Substitutions in an antibody Fv against a Trifolium EH domain protein

A tryptophan on a helix, with a loop rich in polar and basic residues just beyond it, marked the modelled binding site on EH domain-containing protein 1-like from Trifolium. All structures and binding outcomes described here were computed, and none was measured.

Target sequence: MKTENRSKEETATYQEWFNIADSDGDGRISGNEATKFFALSNLSRSQLKQLWALADNKRQGFLGFSEFVTAMQVLPS

Starting Fv: VH: EVQLVESGGGLVQPGGSLRLSCAASEIDISDYLMRWVRQAPGKGLEWVSDIFYDGGTSYADSVKGRFSISRDNSKNTMYLQMSDLRAEDTAVYYCARLADYNDYGMDVWGQGTTVTVSS VL: DIQMTQSPASLSASVGDRVTISCQASQDIYFFLNWYQHKPGRAPKLLIFDLDDLHTGVPSRFSGSGSGTHFTLTISSLQPEDIATYYCLQTSKAPYTFGGGTKVEIK

The two are predicted to dock like this:
């Protein structure tokens, strides 16, 4: 098992991807923004639904940075 | 069974104020996203406002600055404070909870409370 | 804002008929579409969430399909208790917006 101490470089990378996904710059990634971004990873609709449900676990209808990182960490590399 | 009961509707003049209540039973409302949806006479459904798990809020553009959603966890009750009411705010107002983990929709609704804004 | 256009506004069908209701979004909403049933004098009821997932307790004659901007609710065999107005709701981005509704009646 990898020990996950998130490096400064990993955080900067996730921040860059968050900024790209957050296309209107409001600090919240809507469902359509998130799914548009994740669709670049060639996920099926079922996989996208599962990913969204995992990330937006409080059913807020958007992802903040920490929720976005959670989603990125479960994507296949 | 989980129930949501709205109250506080009535007749009010334009520019007036009214507070709606949504009392919940058999759930803690602080564990859910709670929502107001309204239906004007002869019209369809319209989303009005959300209060999130963490107390954050969101509003439809038509009510921003005039309506305020809140909750009192000790009373297990959500509120909608309506100010500067207009004729177009006339509607049946429903409260609803968003399903938490396995469903993603408004799975519990109240029966509605009627607000009439008239001179 | 994302606009939802629902068609038809109303329809009449016989018991046992297959009924299809359409919902069109003004932009891509992916799977973020729910369907609600609303009978006069009653609270609305969730039928389908996330495009095609059936809510617990909803009869299997109801199904959802579609992609992108065009979605359908299908009732495979209309029953008398299905008389209601049906609404789609997009949940992809606030403000969340309903379609205008489709009133379903029995001939």
């Amino acid at each position: 098992m990898k020990t996950e101490n998130r490096s400064k470089e990993e955080t900067a990378t996730y921040q860059e991807w968050f900024n790209i996904a957050d296309s209107d710059g409001d600090g919240r990634i809507s469902g359509n923004e998130a799914t548009k971004f994740f669709a670049l990873s060639n996920l099926s609709r079922s996989q996208l639904k599962q990913l969204w449900a995992l990330a937006d676990n409080k059913r807020q209808g958007f992802l903040g940075f920490s929720e976005f990182v959670t989603a990125m960490q479960v994507l296949p590399s | 069974e989980v129930q949501l009961v709205e109250s506080g509707g009535g007749l009010v003049q334009p520019g007036g104020s009214l507070r709606l209540s949504c009392a919940a039973s058999e759930i803690d409302i602080s564990d859910y996203l709670m929502r107001w949806v309204r239906q004007a006479p002869g019209k369809g459904l319209e989303w009005v406002s959300d209060i999130f798990y963490d107390g954050g809020t969101s509003y439809a553009d038509s009510v921003k600055g005039r309506f305020s959603i809140s909750r009192d966890n000790s009373k297990n009750t959500m509120y909608l404070q309506m100010s500067d009411l207009r004729a177009e705010d006339t509607a049946v107002y429903y409260c609803a909870r968003l399903a938490d983990y396995n469903d993603y929709g408004m799975d519990v609704w109240g029966q509605g409370t009627t607000v009439t804004v008239s001179s | 804002d994302i606009q939802m256009t629902q068609s038809p506004a109303s329809l009449s069908a016989s018991v046992g008929d297959r009924v299809t209701i359409s919902c069109q979004a003004s932009q891509d909403i992916y799977f973020f579409l729910n369907w609600y049933q609303h009978k006069p004098g009653r609270a609305p009821k969730l039928l389908i969430f996330d495009l095609d997932d059936l809510h617990t307790g909803v009869p299997s004659r109801f199904s959802g399909s579609g992609s992108g901007t065009h979605f359908t609710l299908t009732i495979s065999s209309l029953q008398p208790e299905d008389i209601a107005t049906y609404y789609c709701l997009q949940t992809s981005k606030a403000p969340y917006t309903f379609g205008g509704g489709t009133k379903v009646e029995i001939k």

Binder residues carry H: (heavy chain) or L: (light chain), target residues have no prefix, and numbering is sequential along each chain. At the start, L:Phe31 and L:Phe32 lay against that tryptophan, Trp52. Aspartates in CDR-L2 paired with Arg45 and Lys49, and the heavy chain met the loop from Lys58 to Phe62.

Round 1. After L:Tyr30→Ile + L:Lys93→Arg, predicted affinity was far lower than for the starting design. In CDR-L1, isoleucine kept the tyrosine's contacts with Asn32 and Thr35 but lost Lys36. In CDR-L3, the lysine had formed salt bridges with Asp24 and Glu33, whereas arginine only grazed Ser30 and Glu33. Keeping the charge did not keep the ion pairs, though either substitution could have caused the drop.

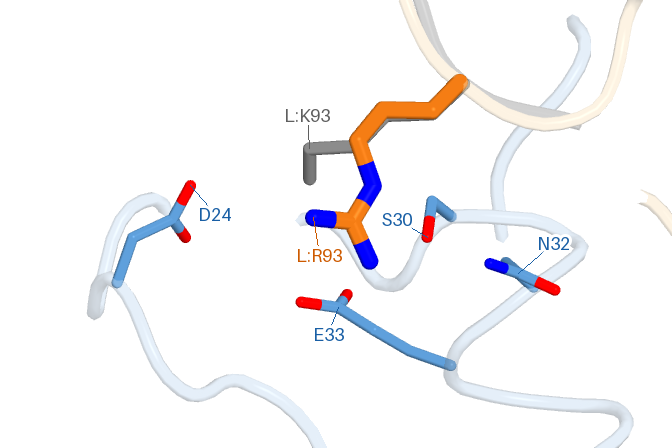
L:Lys93→Arg, with the old side chain in gray, the new one in orange, and target Asp24, Ser30, Asn32 and Glu33 in blue. Here and below, any dashes link polar atoms that lie close in one sampled model; only those that persist from model to model count as bonds in the text.

Round 2. The modelled interface for H:Leu33→Met + L:Ser92→Val was far worse than that of the running best, still the starting design. H:Leu33 in CDR-H1 had rested on Gln60, and L:Ser92 in CDR-L3 had hydrogen-bonded, backbone to backbone, with Gly31 and Asn32. The variant could not be placed reliably, leaving the cause unresolved.

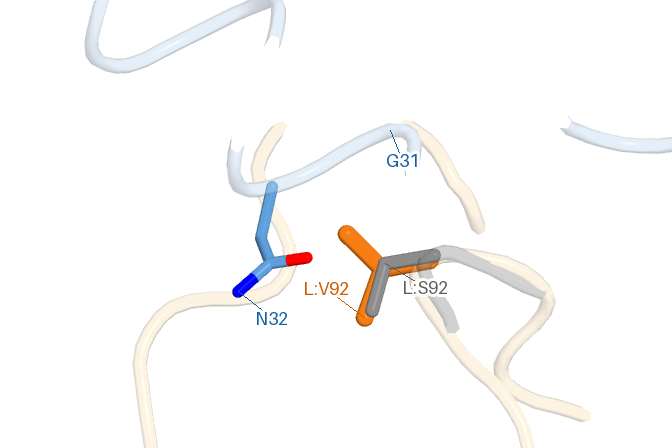
L:Ser92→Val beside target Gly31 and Asn32.

Round 3. Given H:Asp100→Pro + L:Ala94→Arg, binding was expected to improve, and both were carried forward. The CDR-L3 alanine had made no lasting contact, while arginine hydrogen-bonded to the Gln60 backbone, a plausible source of the gain. In CDR-H3, the aspartate had only brushed Arg59, and proline had no consistent partner. The improvement came despite losing the salt bridge from L:Lys93 to Glu33.

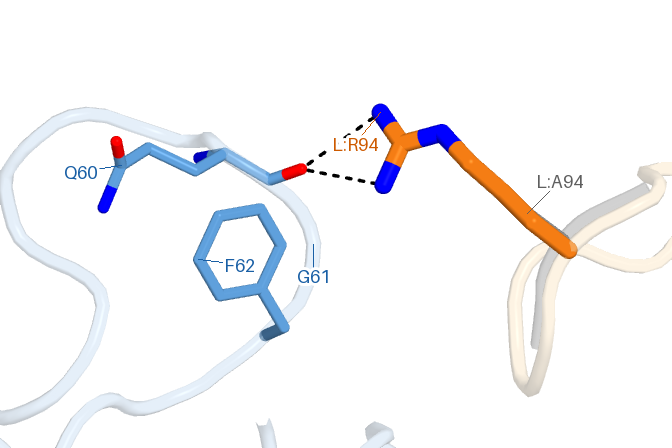
L:Ala94→Arg with target Gln60, Gly61 and Phe62.

Round 4. H:Tyr104→Arg + L:Tyr30→Ile was predicted to impair binding. In the running best, H:Tyr104 of CDR-H3 lay against Trp52, Ala53 and Arg59, hydrogen-bonding to Arg59 and the Asp56 backbone. Arginine retained only the packing against Arg59, which put like charges together and may have been repulsive. L:Ile30 also gave up Thr35 and Lys36, so the cost could have been shared.

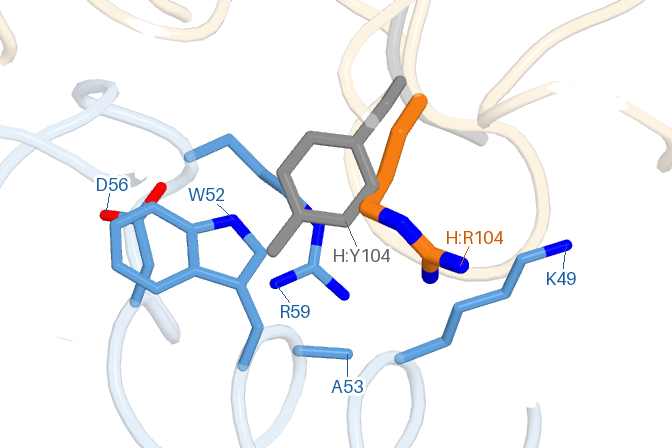
H:Tyr104→Arg among target Lys49, Trp52, Ala53, Asp56 and Arg59.

Round 5. After H:Leu33→Trp + H:Tyr101→Trp, computed affinity was far lower. The leucine had touched Gln60, and H:Tyr101 of CDR-H3 had made a backbone hydrogen bond to Arg59. The larger indole rings may have crowded this loop, but no dependable complex emerged to show it.

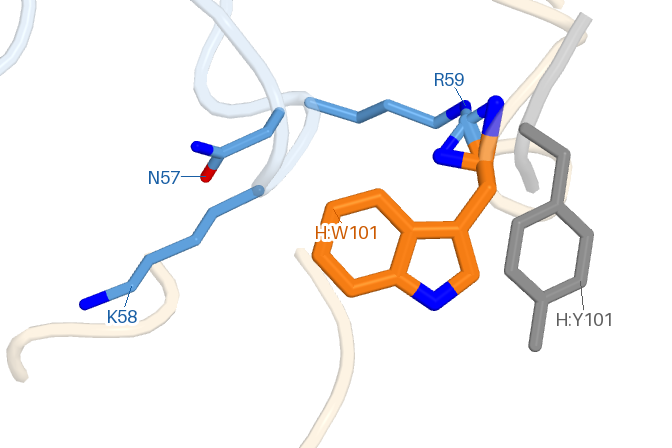
H:Tyr101→Trp near target Asn57, Lys58 and Arg59.

Round 6. The predicted interface for L:Arg94→Lys was far worse than that of the running best. Lysine scarcely reached Gln60 and lost the hydrogen bond to its backbone. Since the charge was unchanged, arginine's longer reach and flat, donor-rich guanidinium group probably mattered.

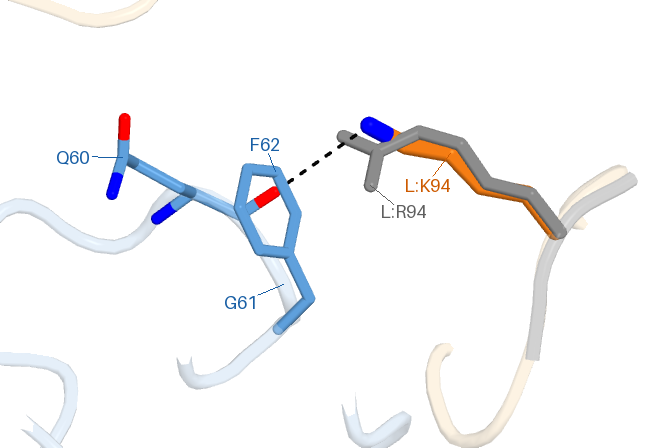
L:Arg94→Lys beside target Gln60, Gly61 and Phe62.

Round 7. Given L:Tyr30→His + L:Phe31→Ile, expected binding was greatly diminished. Histidine kept Thr35 but lost Asn32 and Lys36. The phenylalanine had covered Leu48, Lys49 and Trp52, whereas isoleucine met only Arg45 and Lys49. Leaving the hydrophobic Leu48 and Trp52 was a likely cost, although it was not tested separately.

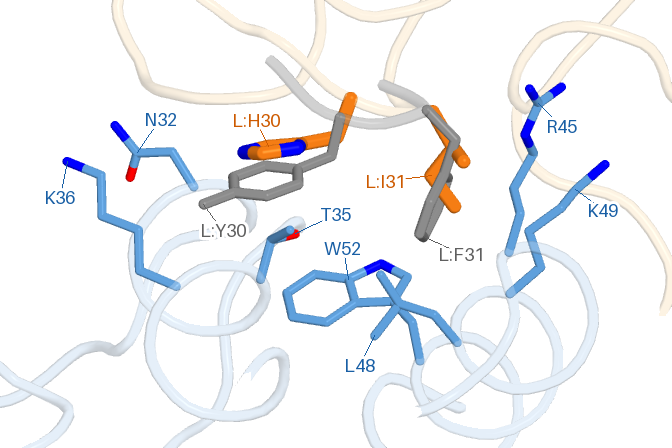
L:Tyr30→His + L:Phe31→Ile with target Asn32, Thr35, Lys36, Arg45, Leu48, Lys49 and Trp52.

Round 8. L:Tyr30→Ser + L:Ser92→Tyr improved predicted binding, and the pair joined the running best. L:Ser30 largely withdrew from the target. L:Tyr92 preserved the backbone hydrogen bonds to Gly31 and Asn32 and added packing against Gly31, where the absent side chain could let a ring approach closely. In CDR-H2, H:Phe52 gained contact with Arg28, H:Asp54 formed a salt bridge to it, and H:Tyr53 gained a backbone hydrogen bond to Gln60. The benefit may therefore have been spread across the interface.

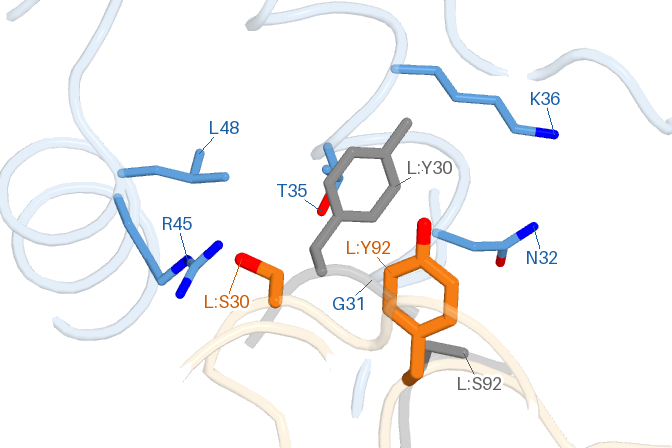
L:Tyr30→Ser + L:Ser92→Tyr with target Gly31, Asn32, Thr35, Lys36, Arg45 and Leu48.

Round 9. After H:Gly56→Tyr, modelled affinity fell sharply. The CDR-H2 glycine had hardly touched Arg28. Tyrosine settled against it, but H:Phe52 lost Arg28 and H:Tyr53 lost its hydrogen bond to Gln60. The added ring apparently displaced more useful contacts than it made.

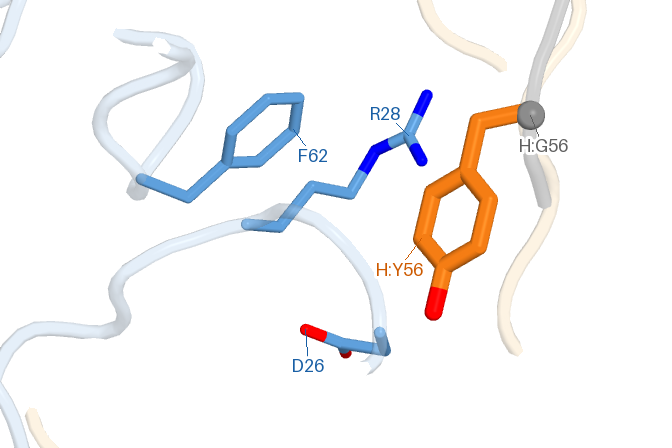
H:Gly56→Tyr near target Asp26, Arg28 and Phe62.

Round 10. The computed interface for L:Phe32→Glu was far worse than that of the running best. This CDR-L1 ring had lain against Gly31 and Trp52, and with glutamate no trustworthy bound arrangement was found. A carboxylate, costly to strip of water, was probably a poor partner for that nonpolar surface.

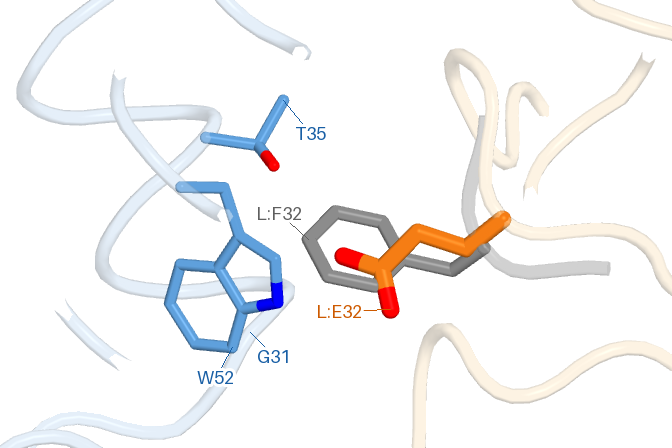
L:Phe32→Glu with target Gly31, Thr35 and Trp52.

Round 11. Given H:Tyr101→Arg + L:Tyr92→Phe, expected binding was essentially unaltered, and neither was kept. H:Tyr101 by now lay across Trp52, Ala53, Asp56, Asn57 and Arg59. Arginine lost the Trp52 and Asp56 packing but kept the backbone pairing with Asn57 and hydrogen-bonded to the Asp56 backbone, perhaps in compensation. L:Phe92 reproduced the tyrosine's contacts, suggesting that the hydroxyl was dispensable.

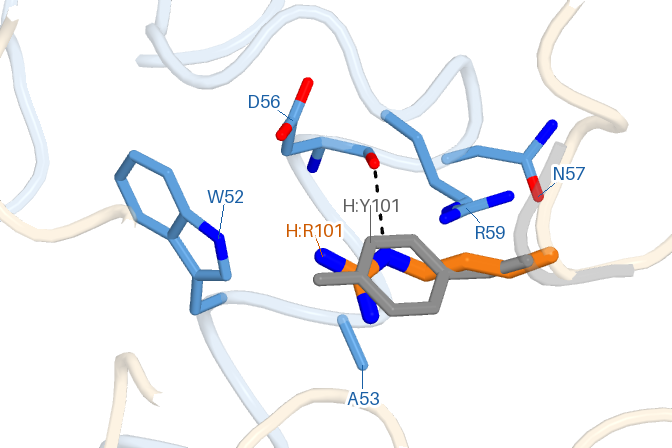
H:Tyr101→Arg among target Trp52, Ala53, Asp56, Asn57 and Arg59.

Round 12. H:Tyr101→Met was predicted to weaken binding. Like arginine, methionine held the Asn57 backbone pairing and lost the packing against Trp52 and Asp56. It offered no new hydrogen bond in return, which may explain the different outcome.

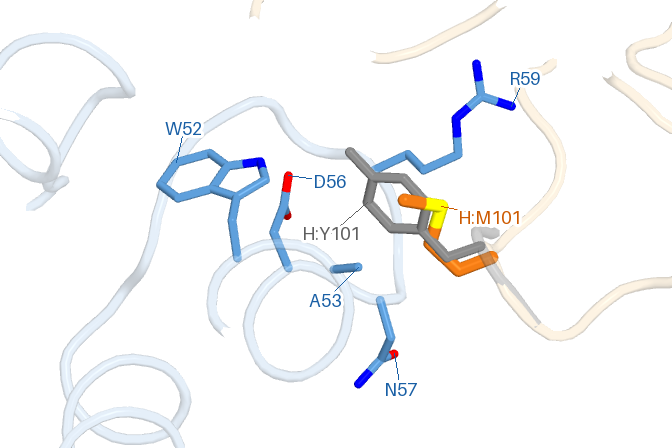
H:Tyr101→Met with target Trp52, Ala53, Asp56, Asn57 and Arg59.

Round 13. After H:Phe52→Leu + L:Asp52→Glu, predicted affinity was far lower. Leucine still touched Arg28 and Phe62, and glutamate still paired with Lys49, so the direct contacts explained little. Elsewhere, H:Tyr53 lost its hydrogen bond to Gln60, while Arg59 lost packing from H:Leu98 and a hydrogen bond from H:Ala99. The heavy chain may have shifted on the loop.

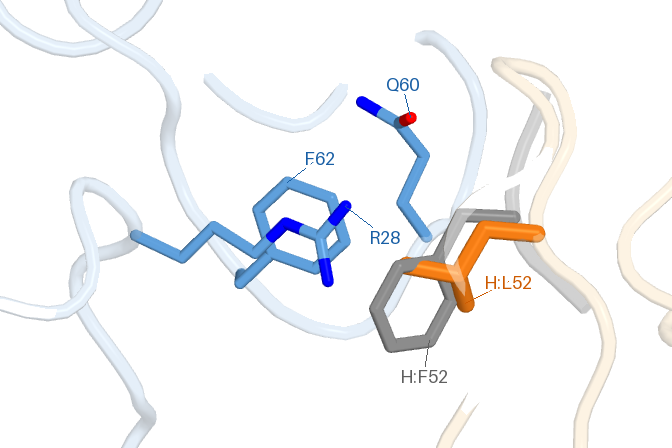
H:Phe52→Leu beside target Arg28, Gln60 and Phe62.

Round 14. The modelled interface for H:Met106→Lys was better than that of the running best, and the substitution was retained. Neither residue at this CDR-H3 position made persistent contact with the target. H:Tyr53 gained packing against Phe62, so the effect was presumably indirect, by a route the contacts did not reveal.

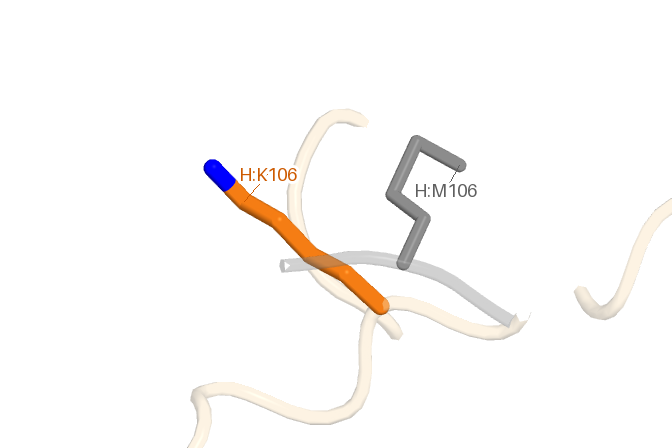
H:Met106→Lys, with no target residue near enough to be drawn.

Round 15. Given H:Pro100→Asp, expected binding was about the same, and proline stayed. Proline had only skimmed Asn57 and Lys58, whereas aspartate packed against both and formed a salt bridge with Lys58. That ion pair may merely have repaid the cost of shedding water. Together with round 6, this pointed to L:Arg94 as the likelier source of the gain in round 3.

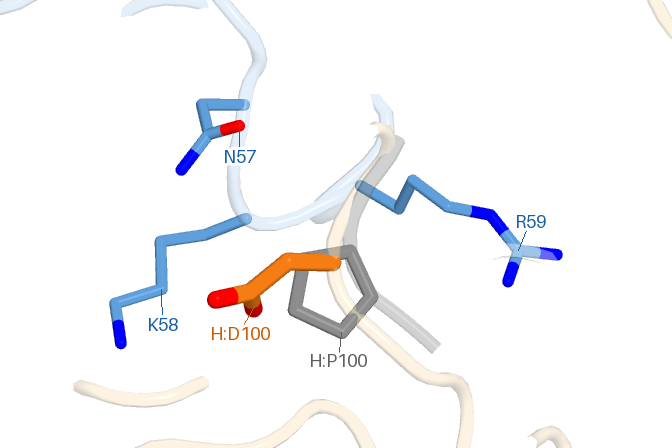
H:Pro100→Asp near target Asn57, Lys58 and Arg59.

The best design overall came from round 14 and carried H:Asp100→Pro + H:Met106→Lys + L:Tyr30→Ser + L:Ser92→Tyr + L:Ala94→Arg. Its predicted binding was far better than the starting design's, and its interface was modelled with confidence.

Final Fv: VH: EVQLVESGGGLVQPGGSLRLSCAASEIDISDYLMRWVRQAPGKGLEWVSDIFYDGGTSYADSVKGRFSISRDNSKNTMYLQMSDLRAEDTAVYYCARLAPYNDYGKDVWGQGTTVTVSS VL: DIQMTQSPASLSASVGDRVTISCQASQDISFFLNWYQHKPGRAPKLLIFDLDDLHTGVPSRFSGSGSGTHFTLTISSLQPEDIATYYCLQTYKRPYTFGGGTKVEIK

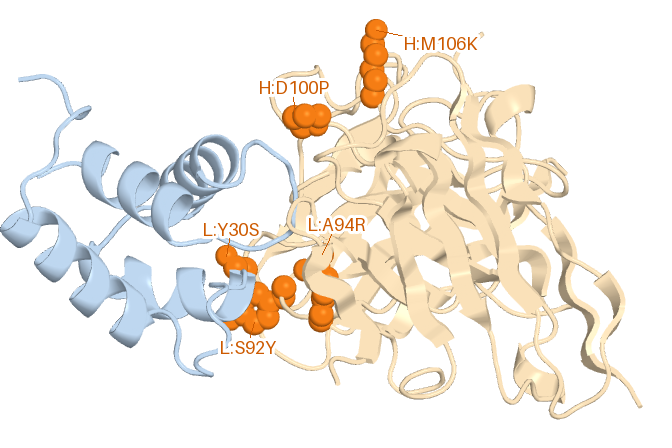
The whole final complex, with the target in pale blue, the binder in pale orange, and side chains that differ from the start as orange spheres.

Against this target, the predictions favored aromatic rings around Trp52 and Gly31: L:Phe31, L:Phe32, H:Tyr101 and L:Tyr92, although H:Arg101 and L:Phe92 were tolerated together. They also favored hydrogen bonds to the target backbone, from L:Tyr92 to Gly31 and Asn32, from H:Tyr101 to Asn57, and from L:Arg94 to Gln60. Acidic side chains faced the basic residues, with L:Asp52 and L:Asp53 at Lys49, H:Asp54 at Arg28 and H:Asp107 at Arg59. H:Phe52 and H:Tyr53 covered Phe62, and H:Lys106 was preferred without any steady contact of its own.

The predictions argued against L:Glu32 beside Trp52, a bulky ring in place of H:Gly56, methionine in place of H:Tyr101, and lysine in place of L:Arg94. On weaker evidence from paired substitutions, they also disfavored H:Arg104 beside Arg59 and replacing H:Leu33, H:Phe52 or L:Phe31.